A lysine on a loop of the target, a bacterial PaaI family thioesterase, stood out at the binding site: its long, charged side chain met both acidic and aromatic residues of the starting design, an 85-residue minibinder. All structures and binding effects described here came from computation, and none was measured.

Target sequence: MAEEKNDMEENSTEIKINVEACPTINTEICGNITETDENKANLQLKITSELISDSEGLAHNGFIYSAGAYVAQVAINKKNTCVIGSRTSFFAPAKIGDIISFEATAKFDNSKKREVLVKAYIREVCVFEGIFYVLVTDEHILKMQKSELAKYQSKKQE

Starting binder sequence: MTKEELDAFYEKLDEASFSSLEEEAAFEEENRDRLIDLAKYLLNDPDSDVQILLTSKGDLYLIADRPEYPFVVIFIPKENLPRLQ

Co-folded model of the target and the binder:
């Protein structure tokens, strides 16, 4: 009887974590940032009924990926960031009711492209790992134009 | 630069680690010609998947993806874009 409703969300709202990346993200789907530091971020994702893929309660790995990408961008914590690629592995399934803890560590290799290692755990079991390649730009990516490669390519390449 | 020198420079860029923004800026200034040469090479390299983004100010981001050295990014200021031809 009586699991206390210990609402972790109230504790999260009392912590003044400055999250600049992805400012309108849906945290109920992508998880809640629990810590930020220089080149680091932590996130928790609770697997709710909205994140499962079948009647057995299997979490869809796409939502785990989304949380990984989100925490990776927060490890850099700049508004003008975009995940441009990743290498990911899912080591164990997650199910409804699980709380997944994500830890992101960004390498500082240059100012324009960052690599962020993300590991995710249910308790002590690693369920997900990813390397996220994050483009950092000086303006919003939707204001930038994709240019035709042919404009800059040598015609003598034949 | 030779193909071998350009491939070595690409690899060096992929592995580069700077301790500060000032160190990175100094590297980019010292290597401006090599970065432009590499950008020209990558634009015509069939082994590289290349994308180009232009900022509203006309500056260029070149994003190259190779199997062993993914997502090398080269920034080319607007004033240097004619040199890509």
């Amino acid at each position: 009887m009586a699991e206390e409703k210990n609402d972790m969300e109230e504790n999260s709202t009392e912590i003044k974590i400055n999250v600049e990346a992805c400012p309108t993200i849906n945290t109920e789907i992508c998880g809640n940032i629990t810590e930020t530091d220089e080149n680091k971020a932590n996130l928790q994702l609770k697997i709710t009924s909205e994140l499962i893929s079948d009647s057995e309660g299997l979490a869809h790995n796409g939502f785990i990926y989304s949380a990984g990408a989100y925490v990776a961008q927060v490890a850099i914590n700049k508004k003008n960031t975009c995940v441009i690629g990743s290498r990911t592995s899912f080591f164990a399934p997650a199910k409804i009711g699980d709380i997944i803890s994500f830890e992101a560590t960004a390498k500082f290799d240059n100012s324009k492209k960052r690599e962020v290692l993300v590991k995710a755990y249910i308790r002590e079991v690693c369920v997900f790992e990813g390397i996220f390649y994050v483009l950092v730009t000086d303006e919003h990516i939707l204001k930038m134009q994709k240019s035709e490669l042919a404009k800059y390519q040598s015609k003598k390449q034949e | 630069m030779t193909k071998e020198e350009l491939d070595a420079f690409y690899e060096k860029l992929d592995e580069a680690s700077f301790s500060s923004l000032e160190e990175e800026a100094a590297f980019e200034e010292e290597n401006r010609d090599r970065l432009i040469d590499l950008a020209k090479y990558l634009l015509n390299d069939p082994d590289s998947d290349v994308q180009i983004l232009l900022t509203s100010k006309g500056d260029l981001y070149l994003i190259a993806d190779r199997p062993e050295y993914p997502f090398v990014v080269i920034f080319i200021p607007k004033e240097n874009l004619p040199r890509l031809q």

That lysine, target K112, formed salt bridges with binder E24 and E28 and lay against binder F75. The binder's first strand paired with the target backbone at Q145 and S147, while its P70–F71 loop rested on target I84, G85 and Y133. Each candidate was made from the current lead, initially the starting design, and compared with it.

I52G in the binder produced tighter predicted binding. I52, on the first strand, had shared a backbone hydrogen bond with target S147 and pressed against S147, L149 and Y152. Glycine kept the hydrogen bond without the side-chain packing, and binder L43 gained contact with target L149 and Q153, although some packing by binder L53, T55 and L60 was lost. Removing the branched side chain may have let the neighbouring helix settle closer to the target. I52G was carried forward.

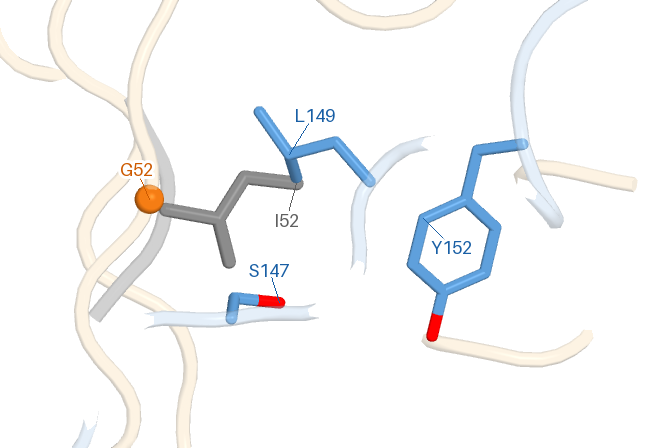
I52G beside target S147, L149 and Y152, with the old side chain in gray, the new one in orange and target residues in blue. The close-ups each come from a single predicted structure, whose polar contacts are dashed; the text goes by what most predictions agree on, which may be fewer bonds.

What the E24R and Y61D variant did to predicted binding was reduce it sharply. Binder E24, on the second helix, had touched target S111 and formed a salt bridge with K112. Binder Y61, on the second strand, had covered target K112, L135, T137 and M144. The variant could not be placed reliably on the target, so its contacts were unknown. A positive charge facing a lysine and a carboxylate on a largely nonpolar patch were both plausible causes. The lead was unchanged.

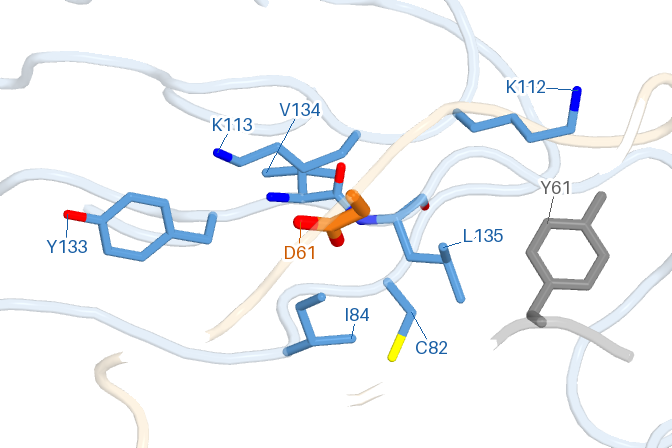
Y61D laid onto the earlier design's pose, near target K112, K113 and L135.

D14A was flagged as a predicted affinity gain. D14, on the binder's first helix, had formed a salt bridge with target K113, whereas alanine engaged that lysine through a backbone hydrogen bond. Further backbone hydrogen bonds appeared from binder E15 to target K107 and from binder R66 and Y69 to target R87. In the starting design, D14 had also lain near target E115, so relief of like-charge repulsion may have outweighed the lost salt bridge. D14A joined the lead.

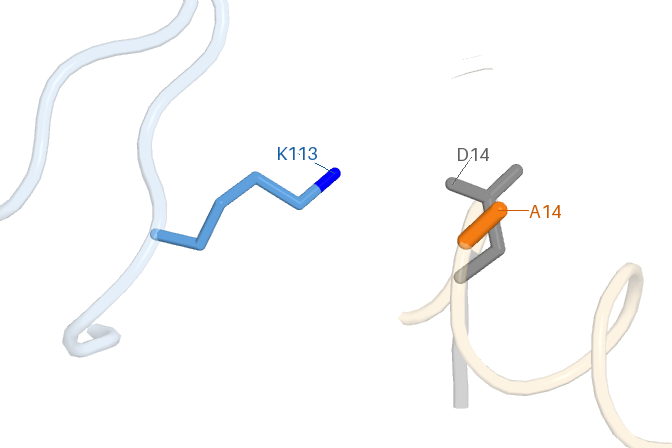
D14A beside target K113.

N44L with D65N was predicted to reduce affinity. N44, on the binder's second helix, had hydrogen-bonded to the backbone of target S154, and leucine retained only the packing against Q153. On the second strand, binder D65 lost its salt bridge to target R87 on becoming a neutral amide and found no lasting replacement. Backbone hydrogen bonds from binder E15 and F18 also disappeared. Each mutation removed a polar interaction, so either could have contributed, and neither was kept.

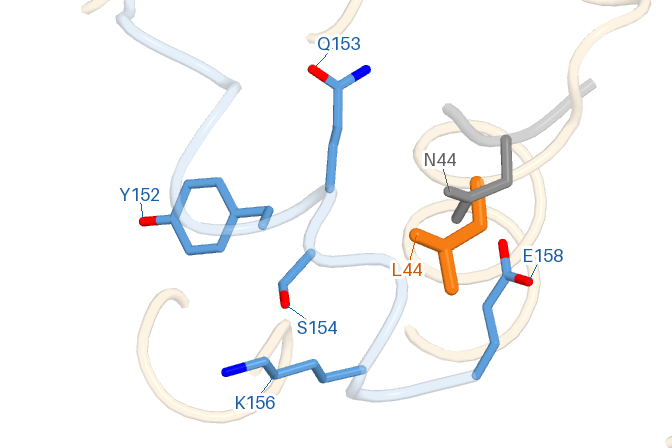
N44L beside target Y152, Q153 and S154.

T55I with Y61H produced much looser predicted binding than the current lead. Binder T55, on the first strand, had only grazed target E139 and M144, and isoleucine there showed a backbone hydrogen bond to Q145. Histidine at 61 kept the contact with target M144 but lost K112, L135 and T137, while binder L53 came away from target I141. A more polar ring may have suited this hydrophobic area poorly, but its effect could not be separated from that of T55I. Both were discarded.

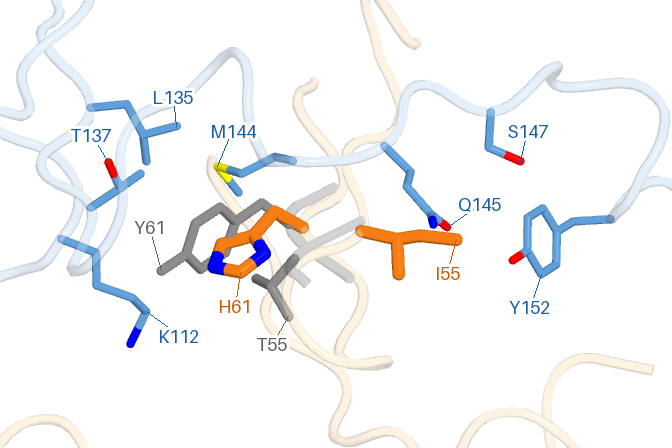
Y61H and T55I with target K112, L135, T137, M144 and Q145.

The Y61I and F71M variant improved predicted binding. Binder I61 touched only target M144, as histidine had, so the tyrosine's broad coverage was evidently dispensable in this combination. In the binder loop, M71 preserved the phenylalanine's contacts with target G85 and Y133 and its backbone hydrogen bond to K113, while exchanging R87 for I84. Binder R66 lost its hydrogen bond to target R87. Aliphatic side chains may have fitted these surfaces better than the rings, though neither mutation could be credited alone. Both entered the lead.

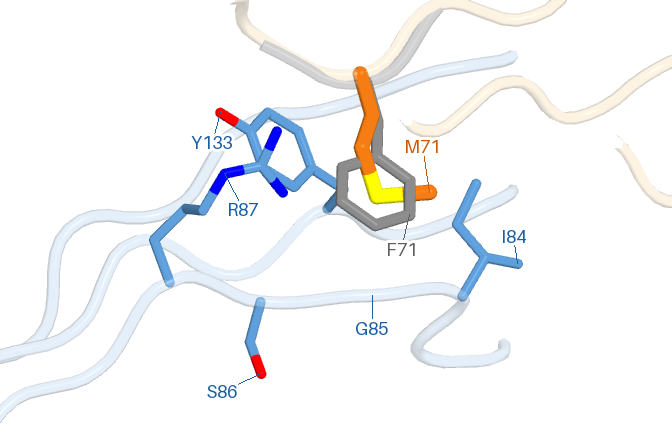
F71M beside target I84, G85, R87 and Y133.

I61R with Y69D was flagged as a large predicted affinity loss. Binder I61 had rested against target M144, and the backbone of loop residue Y69 had hydrogen-bonded to target R87. No dependable binding arrangement emerged for the variant. Arginine brought a charge to a nonpolar patch close to target K112, consistent with the poor results of the other charged or strongly polar replacements at 61, but Y69D could also have been responsible. The lead stood.

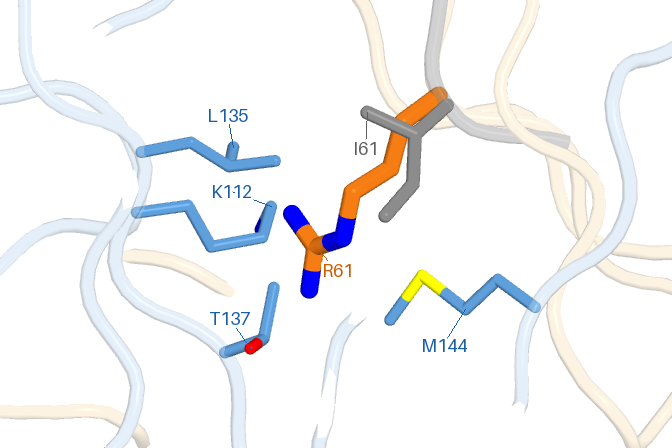
I61R laid onto the earlier design's pose, near target K112, L135, T137 and M144.

L54T with M71V was predicted to be affinity-neutral. On the binder's first strand, T54 maintained the backbone pairing with target Q145 and replaced the leucine's packing against S147 with hydrogen bonds. Binder V71 lost target G85 but kept I84, Y133 and the backbone bond to K113. Binder G52 and L53 gained hydrogen bonds to target S147, while binder Q51 lost its bond to K146. Either both mutations were tolerated or their effects cancelled, and the pair was not adopted.

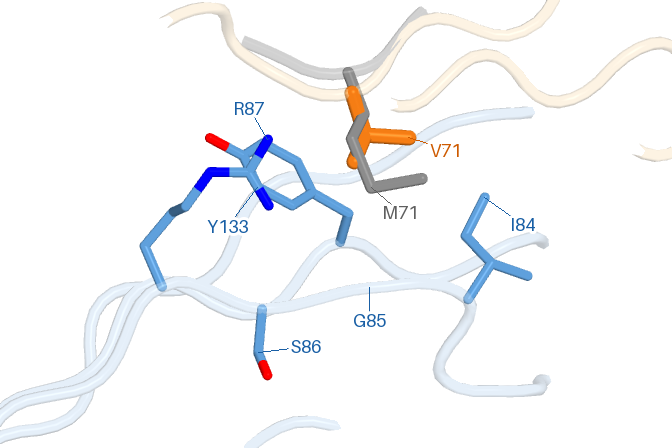
M71V beside target I84, G85 and Y133.

L54Y in the binder produced equivalent predicted binding. Tyrosine preserved the backbone pairing with target Q145 and the packing against S147, and added a hydrogen bond to S147. The bond between binder Q51 and target K146 was again lost. Leucine, threonine and tyrosine all supported the pairing, suggesting that position 54 contributed mainly through its backbone. The lead kept L54.

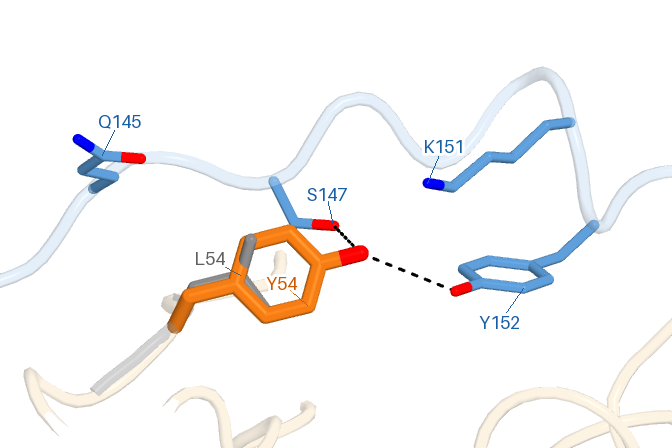
L54Y beside target Q145 and S147.

What P70R did to predicted binding was weaken it severely. The binder's loop proline had lain against the ring of target Y133, and with arginine the position of the binder became uncertain. Proline both restrains a backbone and offers a compact nonpolar face to an aromatic ring, and the loss of either property could have explained the result. P70 was retained.

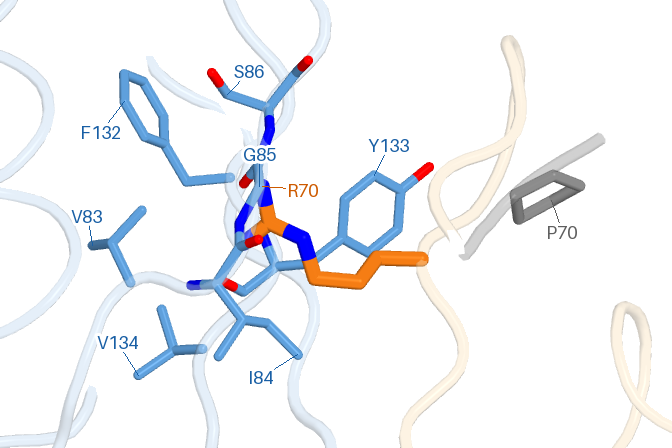
P70R laid onto the earlier design's pose, near target I84, G85 and Y133.

E28S was flagged as a predicted affinity loss. E28, on the binder's second helix, had formed a salt bridge with target K112, whereas the short, neutral serine made no persistent contact. Binder E24 also lost its packing against K112, and binder S17 and F18 lost contacts with target D109, although S17 gained a hydrogen bond to the F108 backbone. The glutamate therefore appeared to help hold this whole target loop against the binder, and it stayed in the lead.

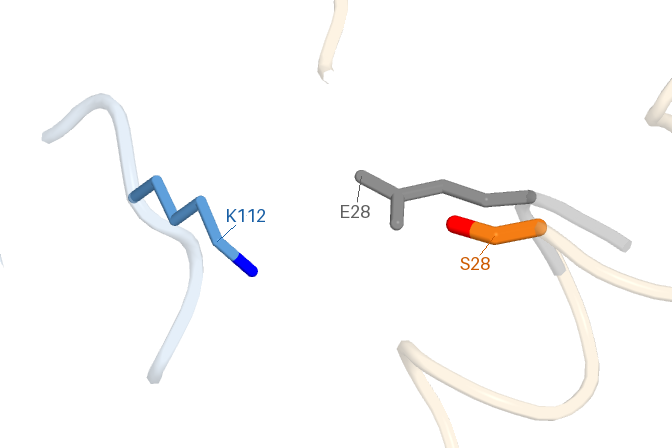
E28S beside target K112.

L53Y was classed as neutral for predicted affinity. On the binder's first strand, tyrosine kept the leucine's contacts with target I141 and M144 and extended to K146. Binder Q51 gained packing against target K146, while binder L54 lost it against S147. The pocket seemed to accept a larger ring without rewarding it, and the mutation was not carried forward.

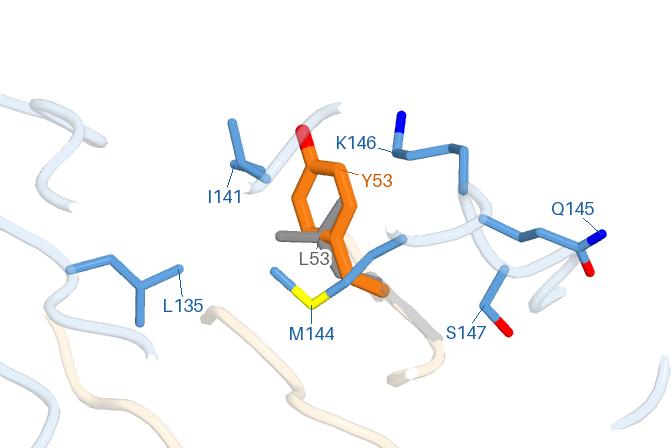
L53Y beside target I141, M144 and K146.

G52M with P70E produced far looser predicted binding. Binder M52 kept the backbone bond to target S147 and filled the space against S147, L149 and Y152, much as the original isoleucine had, while binder L43 and L62 lost contact with L149. Binder E70 still touched target Y133 but placed a negative charge near E115. Crowding at 52 and the loss of proline at 70 both agreed with earlier candidates, and their shares could not be assigned. The lead remained in place.

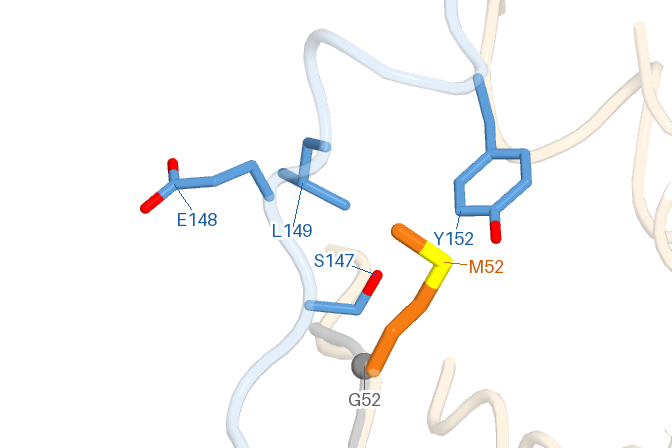
G52M beside target S147, L149 and Y152.

The Q51Y variant did essentially nothing to predicted binding. Q51, on the binder's first strand, had hydrogen-bonded to target K146, whereas tyrosine only brushed L149. Binder I61 gained contact with target L135, and binder N44 lost a hydrogen bond to S154. The bond to K146 thus seemed to contribute little, and the lead was left as it was.

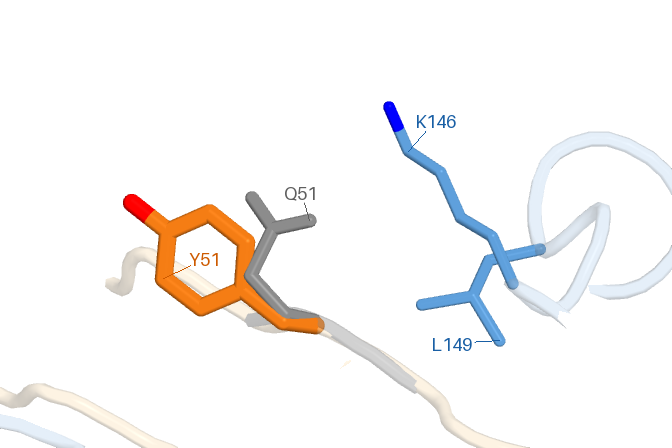
Q51Y beside target K146 and L149.

A14D, a return to the starting residue, was flagged as a predicted affinity loss. Binder D14 replaced the alanine's backbone hydrogen bond to target K113 with a salt bridge, but also sat close to the like charge of target E115. Binder I61 gained contact with target L135. The result mirrored D14A and supported the inference that a salt bridge can be a poor bargain when another acid lies beside it. A14 was kept.

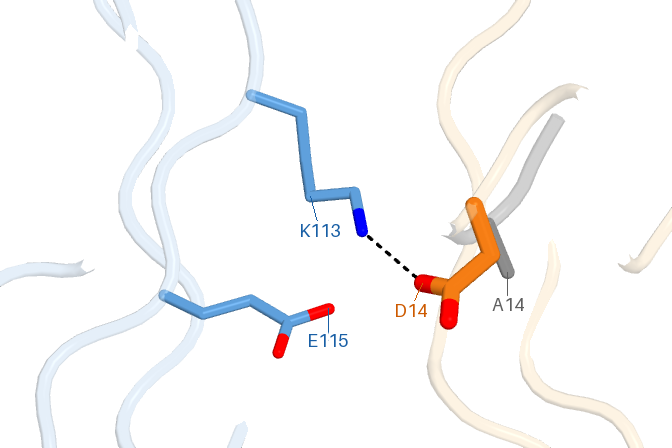
A14D beside target K113 and E115.

L84F was predicted to leave affinity about unchanged. Both side chains, on the binder's third helix, lay against target Y152. Binder N44 traded a hydrogen bond to target S154 for packing, and binder T55 gained contact with M144. An aromatic partner for Y152 apparently offered no advantage over leucine, and it was not adopted.

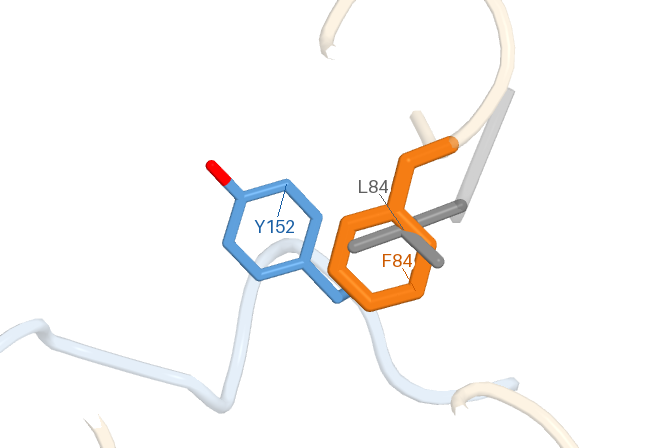
L84F beside target Y152.

The best design overall carried D14A, I52G, Y61I and F71M. It was predicted to bind far better than the starting design, and its interface was modelled with confidence.

Final binder sequence: MTKEELDAFYEKLAEASFSSLEEEAAFEEENRDRLIDLAKYLLNDPDSDVQGLLTSKGDLILIADRPEYPMVVIFIPKENLPRLQ

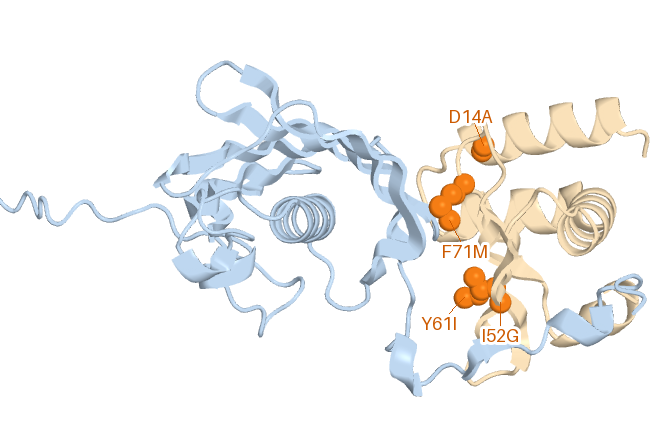
The whole final complex, with the target in pale blue, the binder in pale orange and side chains that differ from the start as orange spheres.

The predictions favored a binder whose strand paired with target Q145 and S147 through positions 54 and 52, with glycine at 52 leaving room for L43 and L62 to reach target L149. They favored proline at 70 against target Y133, glutamate at 28 facing K112, and a small neutral residue at 14 near K113 and E115. Hydrophobic side chains suited binder positions 53 and 61, against the target's I141–M144 patch, and 71, against I84 and Y133. Keeping binder E24 beside target K112, D65 beside R87 and N44 beside S154 was also favored, though these were changed only in combination. Binder positions 51, 53, 54 and 84 accepted aromatic replacements without predicted gain. The features to avoid were bulk at 52, an acid at 14, a charged replacement for P70, the removal of acids facing K112 and, less certainly, a charged or strongly polar side chain at 61.